Mutating a helical minibinder against a YCII-related domain

A tryptophan surrounded by methionines marks the site on our target, a YCII-related domain-containing protein. The binder is a 66-residue minibinder of three helices. Every structure and binding verdict here is computed, and none has been measured.

Target sequence: MTKFIVIYYMPAAVVAQMQSMTPEQMQAGMEPWMKWAEECGDGLVDMGTPLSNGQNVSASGSTPSKREVTGFSILQAEDMAAAQAMLTGHPHFGYGEGCEIEVHESMPMSM

Starting binder: SREETEEERRLRRRKFRIYRAILGDEEEAERAMEVLERYREGRSRKEVDVELWFLLFMLGLVRRRR

The predicted pose of the binder on its target:
């Protein structure tokens, strides 16, 4: 099993469409994510957190990141194809155009 | 129903504070706690993590618009 770093992207325009919700609307929004997490089973190593206030840090200083990262998760799977299969039909894709997921294979440090 | 553990109580209080911050109303936050708990079939760790993820995302939106 190999770990995969999953990075969620959501354009600012889509974020702006997120509005005040009733408790019932919040439940409806969470349901597909909960179903996804259950389907992943032990393959969902860490649900992660939402992310904000991204900074691009270099030798010359720091500037706000232009990448529209909104969160991360960590998966484990046999290989990249299996990790991608776990993300098929993910609710994140349904929020609007440009909502995407970037996934990276974690290379093991041990021999 | 069984008695809550200390960890479960801390989680419940944390969720309530976040719901209250998002909704801006104590009674609405209490209702949210009831609605979301009744709807879920049991309380898996994954469901708790998803709920907190979603709540923290929404909290960030509310704080940015203030």
């Amino acid at each position: 099993m190999t770990k995969f770093i999953v990075i969620y992207y959501m354009p600012a325009a889509v974020v702006a469409q997120m509005q005040s919700m009733t408790p019932e609307q919040m439940q409806a929004g969470m349901e597909p994510w909960m179903k996804w997490a259950e389907e992943c089973g032990d393959g969902l190593v860490d649900m992660g957190t939402p992310l904000s206030n991204g900074q691009n840090v270099s030798a010359s200083g720091s500037t706000p990141s232009k990448r529209e990262v909104t969160g991360f998760s960590i998966l484990q799977a046999e290989d990249m194809a299996a990790a991608q299969a776990m993300l098929t039909g993910h609710p994140h894709f349904g929020y609007g155009e440009g909502c995407e997921i970037e996934v990276h294979e974690s290379m093991p440090m041990s021999m | 129903s069984r008695e809550e553990t200390e960890e479960e109580r801390r989680l419940r209080r944390r969720k309530f504070r976040i719901y209250r911050a998002i909704l801006g109303d104590e009674e609405e936050a209490e209702r949210a706690m009831e609605v979301l708990e009744r709807y879920r079939e049991g309380r898996s760790r994954k469901e708790v993590d998803v709920e907190l993820w979603f709540l923290l995302f929404m909290l960030g939106l509310v704080r940015r618009r203030r």

That tryptophan, target W33, shares a helix with M30 and M34. Binder helix 3 lies against this helix and reaches the target loop from M47 to P50, where binder W53 packs and hydrogen-bonds to the backbone. Binder helices 1 and 2 meet the stretch from target P23 to E31. All mutations are in the binder, and each variant is made from and compared with the template, the best design so far.

1. L36→Y + R65→N is predicted to diminish binding sharply. In the template, binder L36 rests on target Q27 and R65 hydrogen-bonds to the backbone of target M18. The variant cannot be placed reliably on the target. Tyrosine may be too bulky, or asparagine too short to reach that backbone.

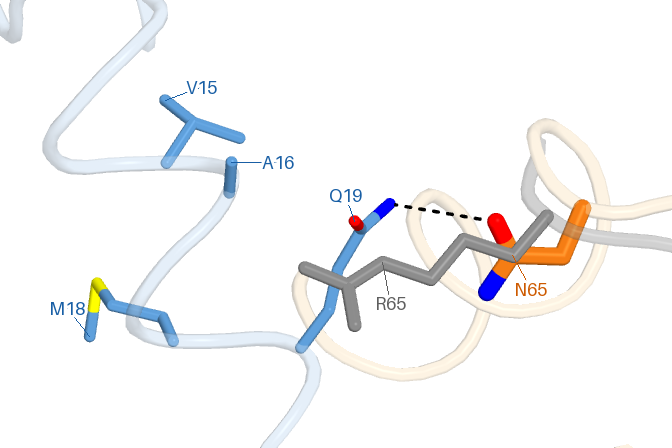
R65→N near target V15, M18 and Q19, with the old side chain gray, the new one orange and target residues blue. Throughout, dashed lines are the polar contacts of just the one model drawn; the text goes by what most predictions agree on, which may be fewer bonds.

2. F54→Y + F57→M scores below the template. Binder Y54 keeps the phenylalanine's contacts with target G29 and M30 and adds M26 and W33. Binder M57 holds on to target P50 and trades M18 and T70 for W33 and Y95, while the hydrogen bond from binder S44 to target E38 disappears. A flexible methionine may fill this space less well than a ring, though the two mutations are not separated here.

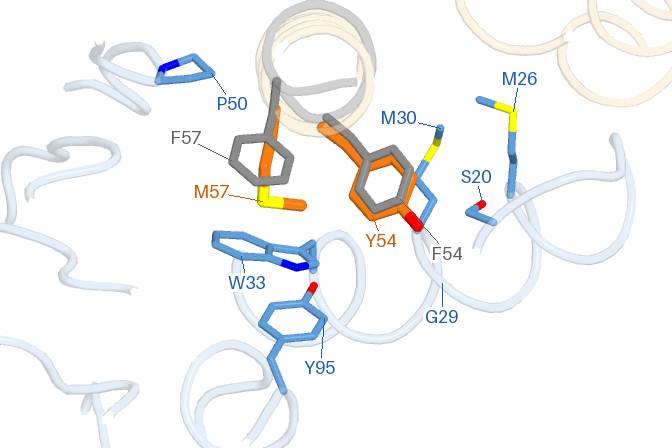
F54→Y + F57→M among target M26, G29, M30, W33, P50 and Y95.

3. With V35→I + E51→M, we expect a much weaker binder. Binder V35 only grazes target P23 and E24, and E51 lies against target M30. Adding hydrophobic surface at both places is chemically plausible, but the model finds no dependable pose, leaving no contacts to explain the loss.

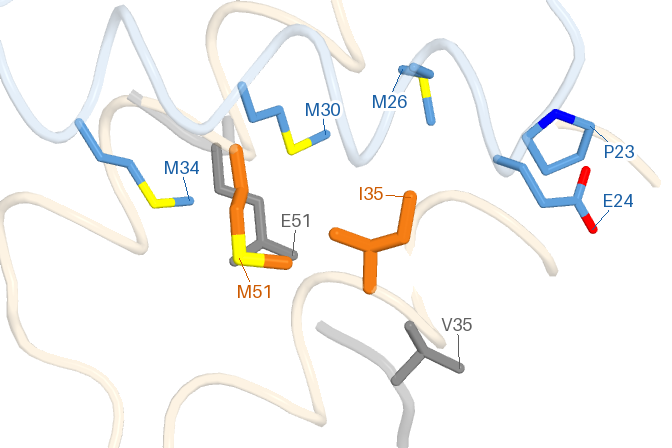
V35→I + E51→M beside target P23, E24, M26, M30 and M34.

4. V35→I + R64→V is far inferior by the score. Both original residues are marginal to the interface, binder R64 just brushing target V15, yet the binding mode becomes uncertain. Isoleucine at 35 is shared with variant 3, which makes it a suspect. Valine also favors a helix less than arginine does.

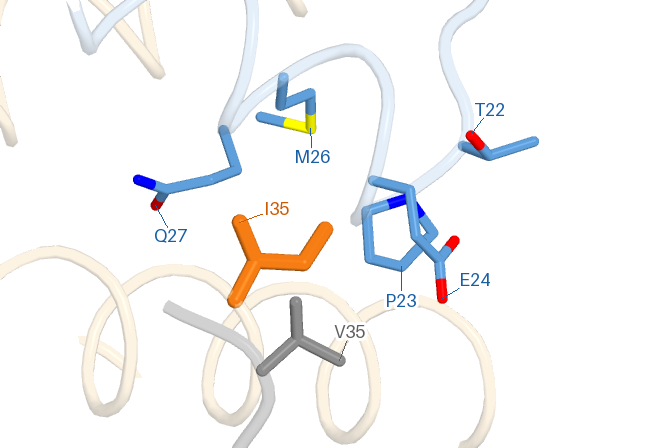
V35→I near target P23, E24 and Q27, with the variant overlaid on the template's pose.

5. E28→K + E51→K is predicted to cut binding heavily. Binder E28 sits at the fringe of target P23, and E51 covers target M30. No convincing complex emerges. The two reversals add positive charge to an arginine-rich binder and might disturb charge pairing within its own helices.

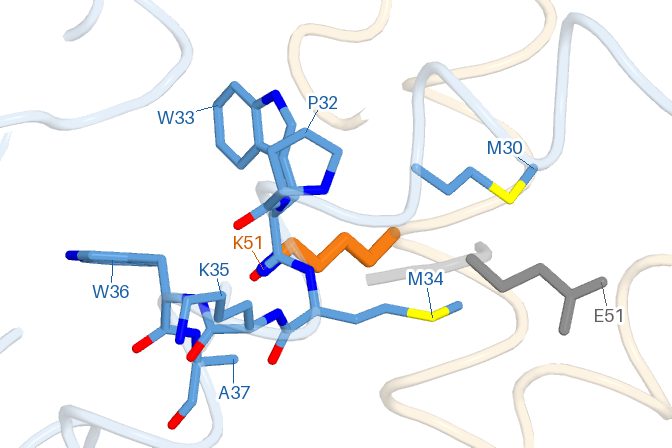
E51→K near target M30, W33 and M34, with the variant overlaid on the template's pose.

6. I22→K + F54→L scores far below the template. Binder I22 lightly touches target M26, and the F54 ring lies over target G29 and M30. The variant has no reliable placement. Glycine leaves a flat patch on a helix that a ring probably covers better than leucine, and lysine brings a charge to a greasy neighborhood.

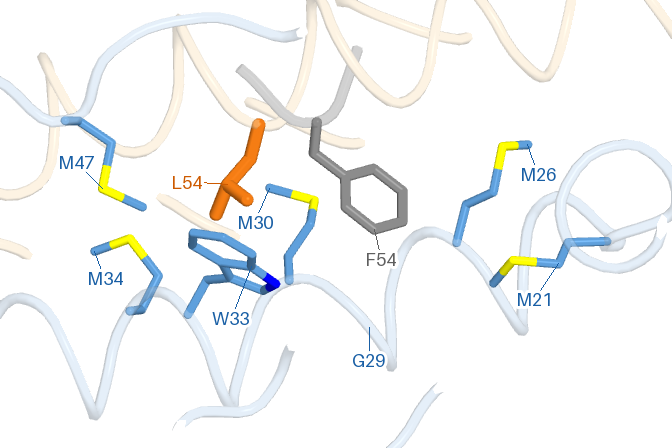
F54→L among target M26, G29, M30 and W33.

7. L23→F + R40→L is expected to be a weaker binder. Binder F23 turns a glancing contact into real packing on target T22, P23 and M26, and L40 meets target M34 as the arginine did. Elsewhere, binder M58 gains target M26 and binder K46 loses target A37. These contacts do not explain the drop, so closer packing alone is no guarantee.

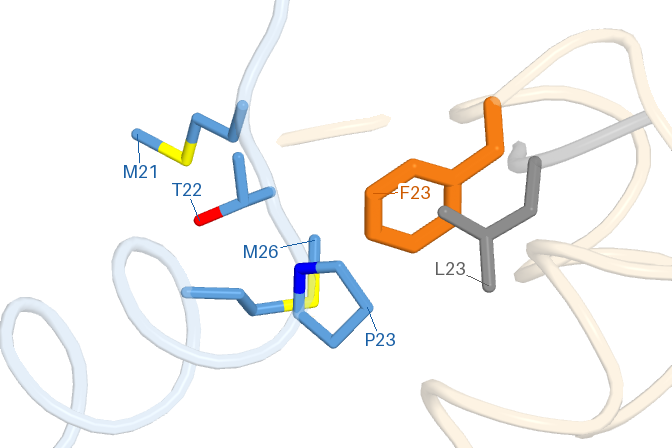
L23→F against target M21, T22, P23 and M26.

8. For K46→I + E51→R, the prediction is greatly diminished binding. Binder K46 lies along target A37 and G41 and hydrogen-bonds to the G41 backbone, which an isoleucine side chain cannot do. Arginine again reverses the charge over target M30. Either change could account for the lack of a credible pose.

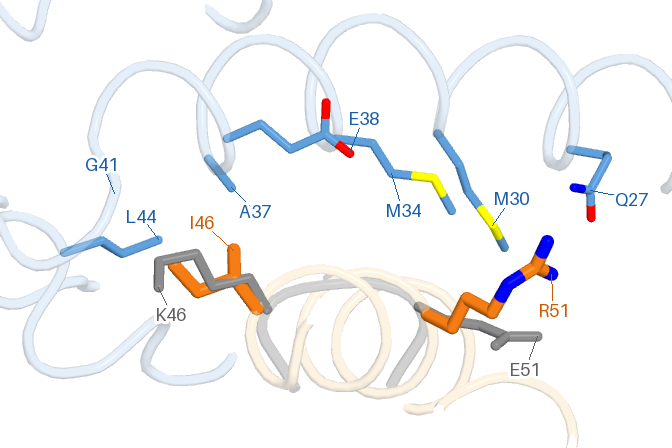
K46→I + E51→R near target M30, M34, A37, G41 and L44.

9. By the score, R40→L + L61→I is much inferior. The template has binder R40 on target M34 and L61 on target M18, but the variant's position is unresolved. Since L40 still allowed a defined complex in variant 7, suspicion leans toward I61, whose branch close to the backbone may fit this helix poorly.

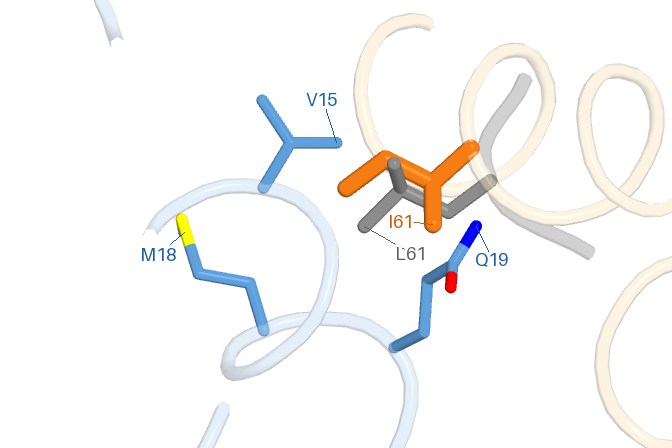
L61→I beside target V15, M18 and Q19.

10. R31→Y + F57→W falls far below the template in score. Binder R31 packs on target P23 and forms a salt bridge with E24, which tyrosine cannot replace. Binder F57 fits among target M18, P50 and T70, where an indole may be too large. Without a trustworthy pose, both remain guesses.

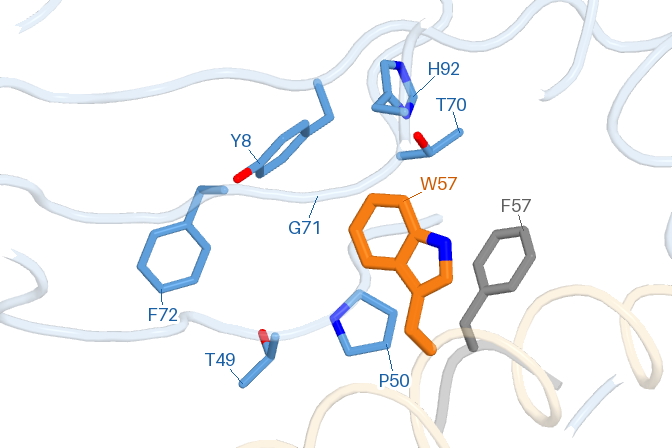
F57→W near target Y8, P50, T70, F72 and H92.

11. K46→V + E47→R is expected to bind much more weakly. Binder E47 packs on target M34 close to the like charge of target E38, so arginine could in principle relieve a repulsion. Valine, however, removes the amine with which binder K46 reaches the backbone of target G41. The model cannot settle on a complex, and any benefit of the arginine is hidden.

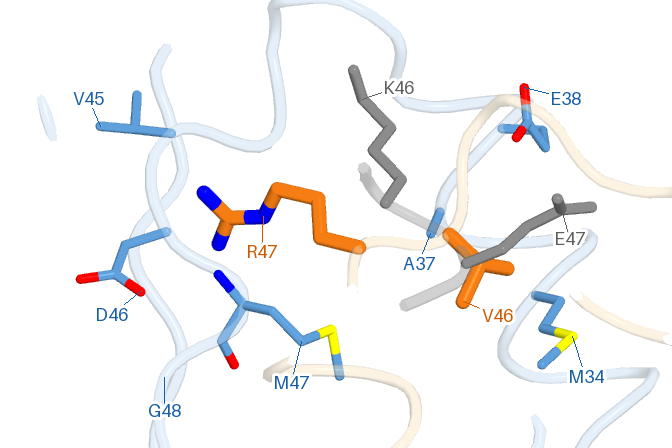
K46→V + E47→R near target M34, A37, E38 and M47, with the variant overlaid on the template's pose.

12. F54→Y + M58→L is predicted to boost binding. Binder Y54 keeps target G29 and M30 and adds W33, while L58 extends the methionine's contact with target M21 to M26. Nearby, binder F57 gains target Y95 and L61 gains target M10. Binder K46 exchanges packing on target A37 and G41 for a hydrogen bond to the L44 backbone, and binder S44 lets go of target E38. Helix 3 seems to seat better among the methionines and aromatics, though neither mutation can be credited alone. This variant becomes the template.

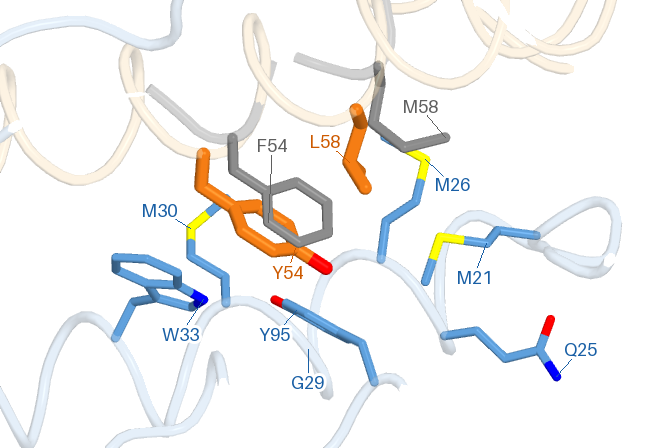
F54→Y + M58→L among target M21, M26, G29, M30, W33 and Y95.

13. R14→M + K46→R scores far below the new template. Binder position 14 makes no lasting target contact with either side chain. Binder R46 keeps the hydrogen bond to target G41, packs on G41 and L44, and gains a salt bridge with D42, but loses the bond to the L44 backbone. Farther along, binder F57, L61 and R65 lose target Y95, M10 and V15, respectively. The salt bridge may come at the cost of how the whole helix sits.

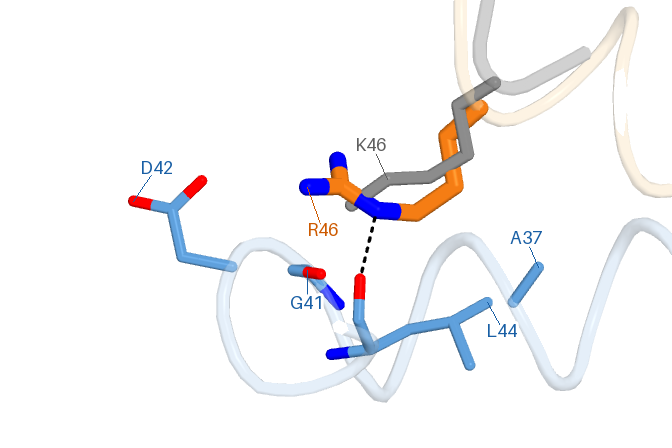
K46→R beside target A37, G41, D42 and L44.

14. K46→R + F57→M is also expected to be a far weaker binder. This time binder R46 retains the backbone bonds to both target G41 and L44, and binder Y54 gains one to target M26. Binder M57 keeps target P50 and Y95 but gives up M10 and T70. Together with variant 2, this suggests that position 57 needs its ring, although R46 has now appeared in two poor variants as well.

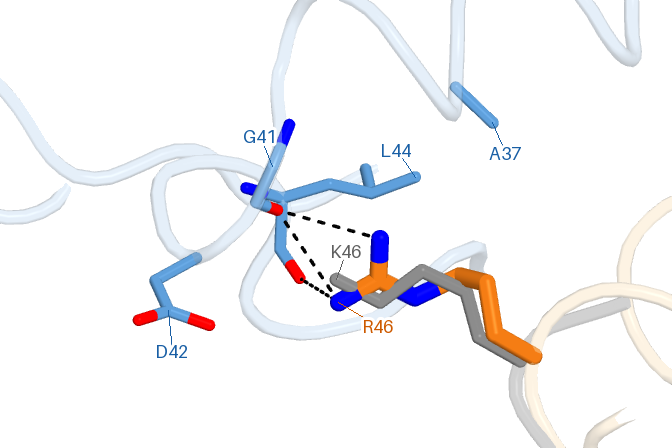
K46→R, in the variant carrying M57, near target A37, G41, D42 and L44.

15. V35→E + R65→A is markedly inferior by the score. Binder V35, which packs on target P23 in this template, becomes a glutamate that only skims target Q27, and binder R31 and A32 also come off P23. Binder A65 touches target Q19 but loses the arginine's packing on V15 and its bond to the M18 backbone. New hydrogen bonds from binder Y54 to target M26 and from the binder L61 backbone to target Q19 apparently do not compensate.

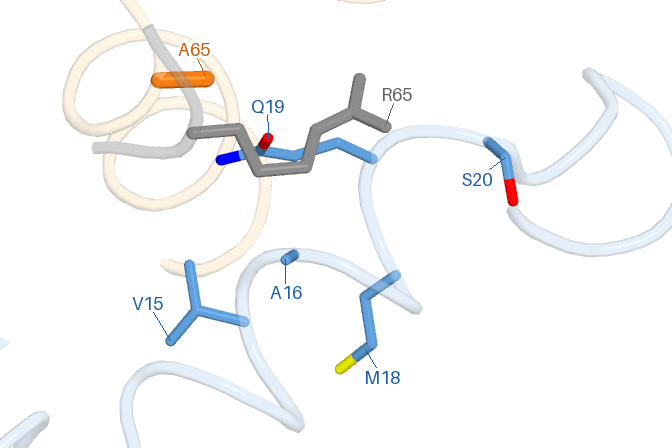
R65→A beside target V15, A16, M18, Q19 and S20.

16. A large predicted loss of binding follows R31→L + R65→L. Binder L31 still packs on target P23 but has no salt bridge to E24, and L65 gives up target V15 and M18 for a faint touch on Q19. The binder shifts, gaining some contacts along helix 2 while its Y19, I22 and L23 all leave target M26. The arginines' polar contacts probably help hold the register.

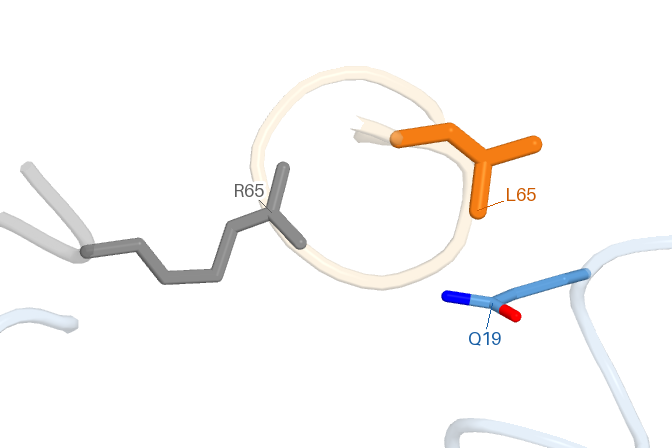
R65→L near target Q19, with the template binder overlaid on the variant's pose.

17. R13→E + D49→K scores above the template. Binder position 13 has no persistent target contact before or after, and K49 only grazes target M47, on which the aspartate packed. Binder V35 gains target E24, while binder K46 loses its bond to the backbone of target L44. The contacts offer little explanation. Lysine may suit the acidic target surface nearby, or glutamate may stabilize the arginine-rich binder helix 1. Both mutations pass into the template.

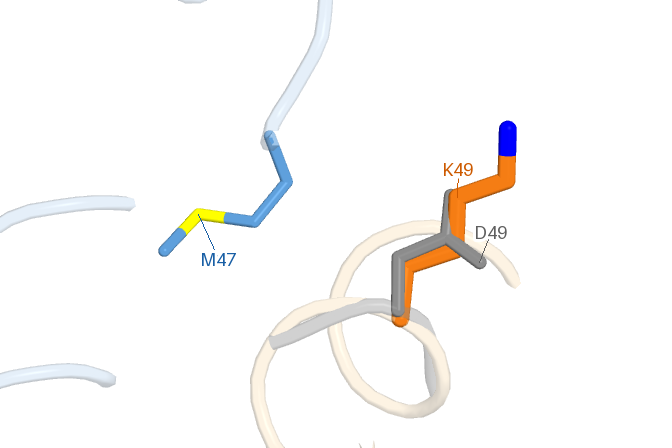
D49→K beside target M47.

18. L36→A + E51→M is predicted to diminish binding severely. Alanine removes most of the side chain that binder L36 lays on target Q27, and methionine again replaces the glutamate over target M30. No well-defined complex results. Every variant altering either position has behaved this way, though always with a second mutation present.

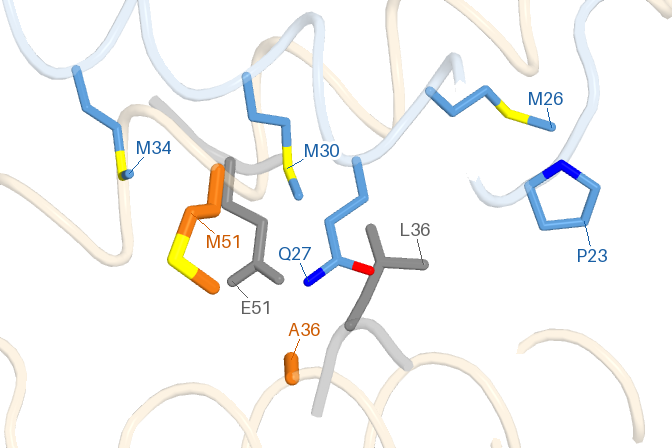
L36→A + E51→M near target P23, M26, Q27, M30 and M34.

The best design overall is variant 17, which carries R13→E + D49→K + F54→Y + M58→L. It scores far above the starting binder, and its interface is modelled with confidence.

Final binder: SREETEEERRLRERKFRIYRAILGDEEEAERAMEVLERYREGRSRKEVKVELWYLLFLLGLVRRRR

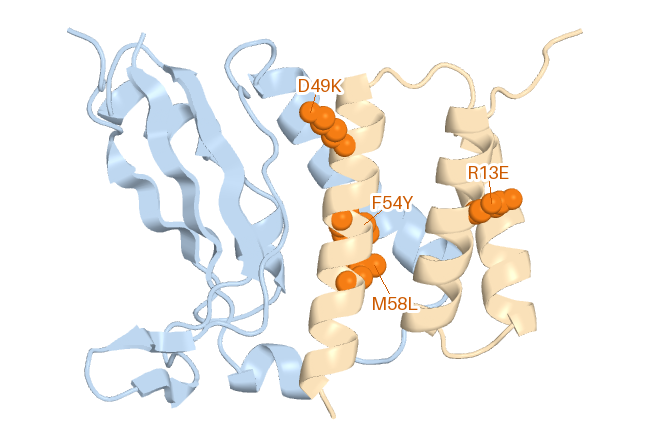
The final complex, with the target pale blue, the binder pale orange and the side chains that differ from the start as orange spheres.

For this target, the predictions favor a hydrophobic face on binder helix 3. Binder W53, never mutated, packs among target Y8, W33 and the M47 to P50 loop, and hydrogen-bonds to the backbone of target M47, T49 and F72. Beside it, binder V50 covers target W33, M34 and M47. The favored design has tyrosine at 54 over target G29, M30 and W33, phenylalanine at 57 against target P50, T70 and Y95, and leucines at 58 and 61 on the target's methionines. Binder V35 and L36 add modest nonpolar side chains against target P23 and Q27.

Around this core, the predictions favor long charged side chains: binder K46 to the backbone of target G41, R65 to the backbone of target M18, R31 to target E24, and E51 over target M30. They also favor E13 and K49 as a pair. Since all mutations came in pairs, the cautions are provisional: avoid losing the ring at 54, resizing 36 or 57, altering 35, 46 or 51, or replacing the arginines at 31 and 65 with uncharged residues.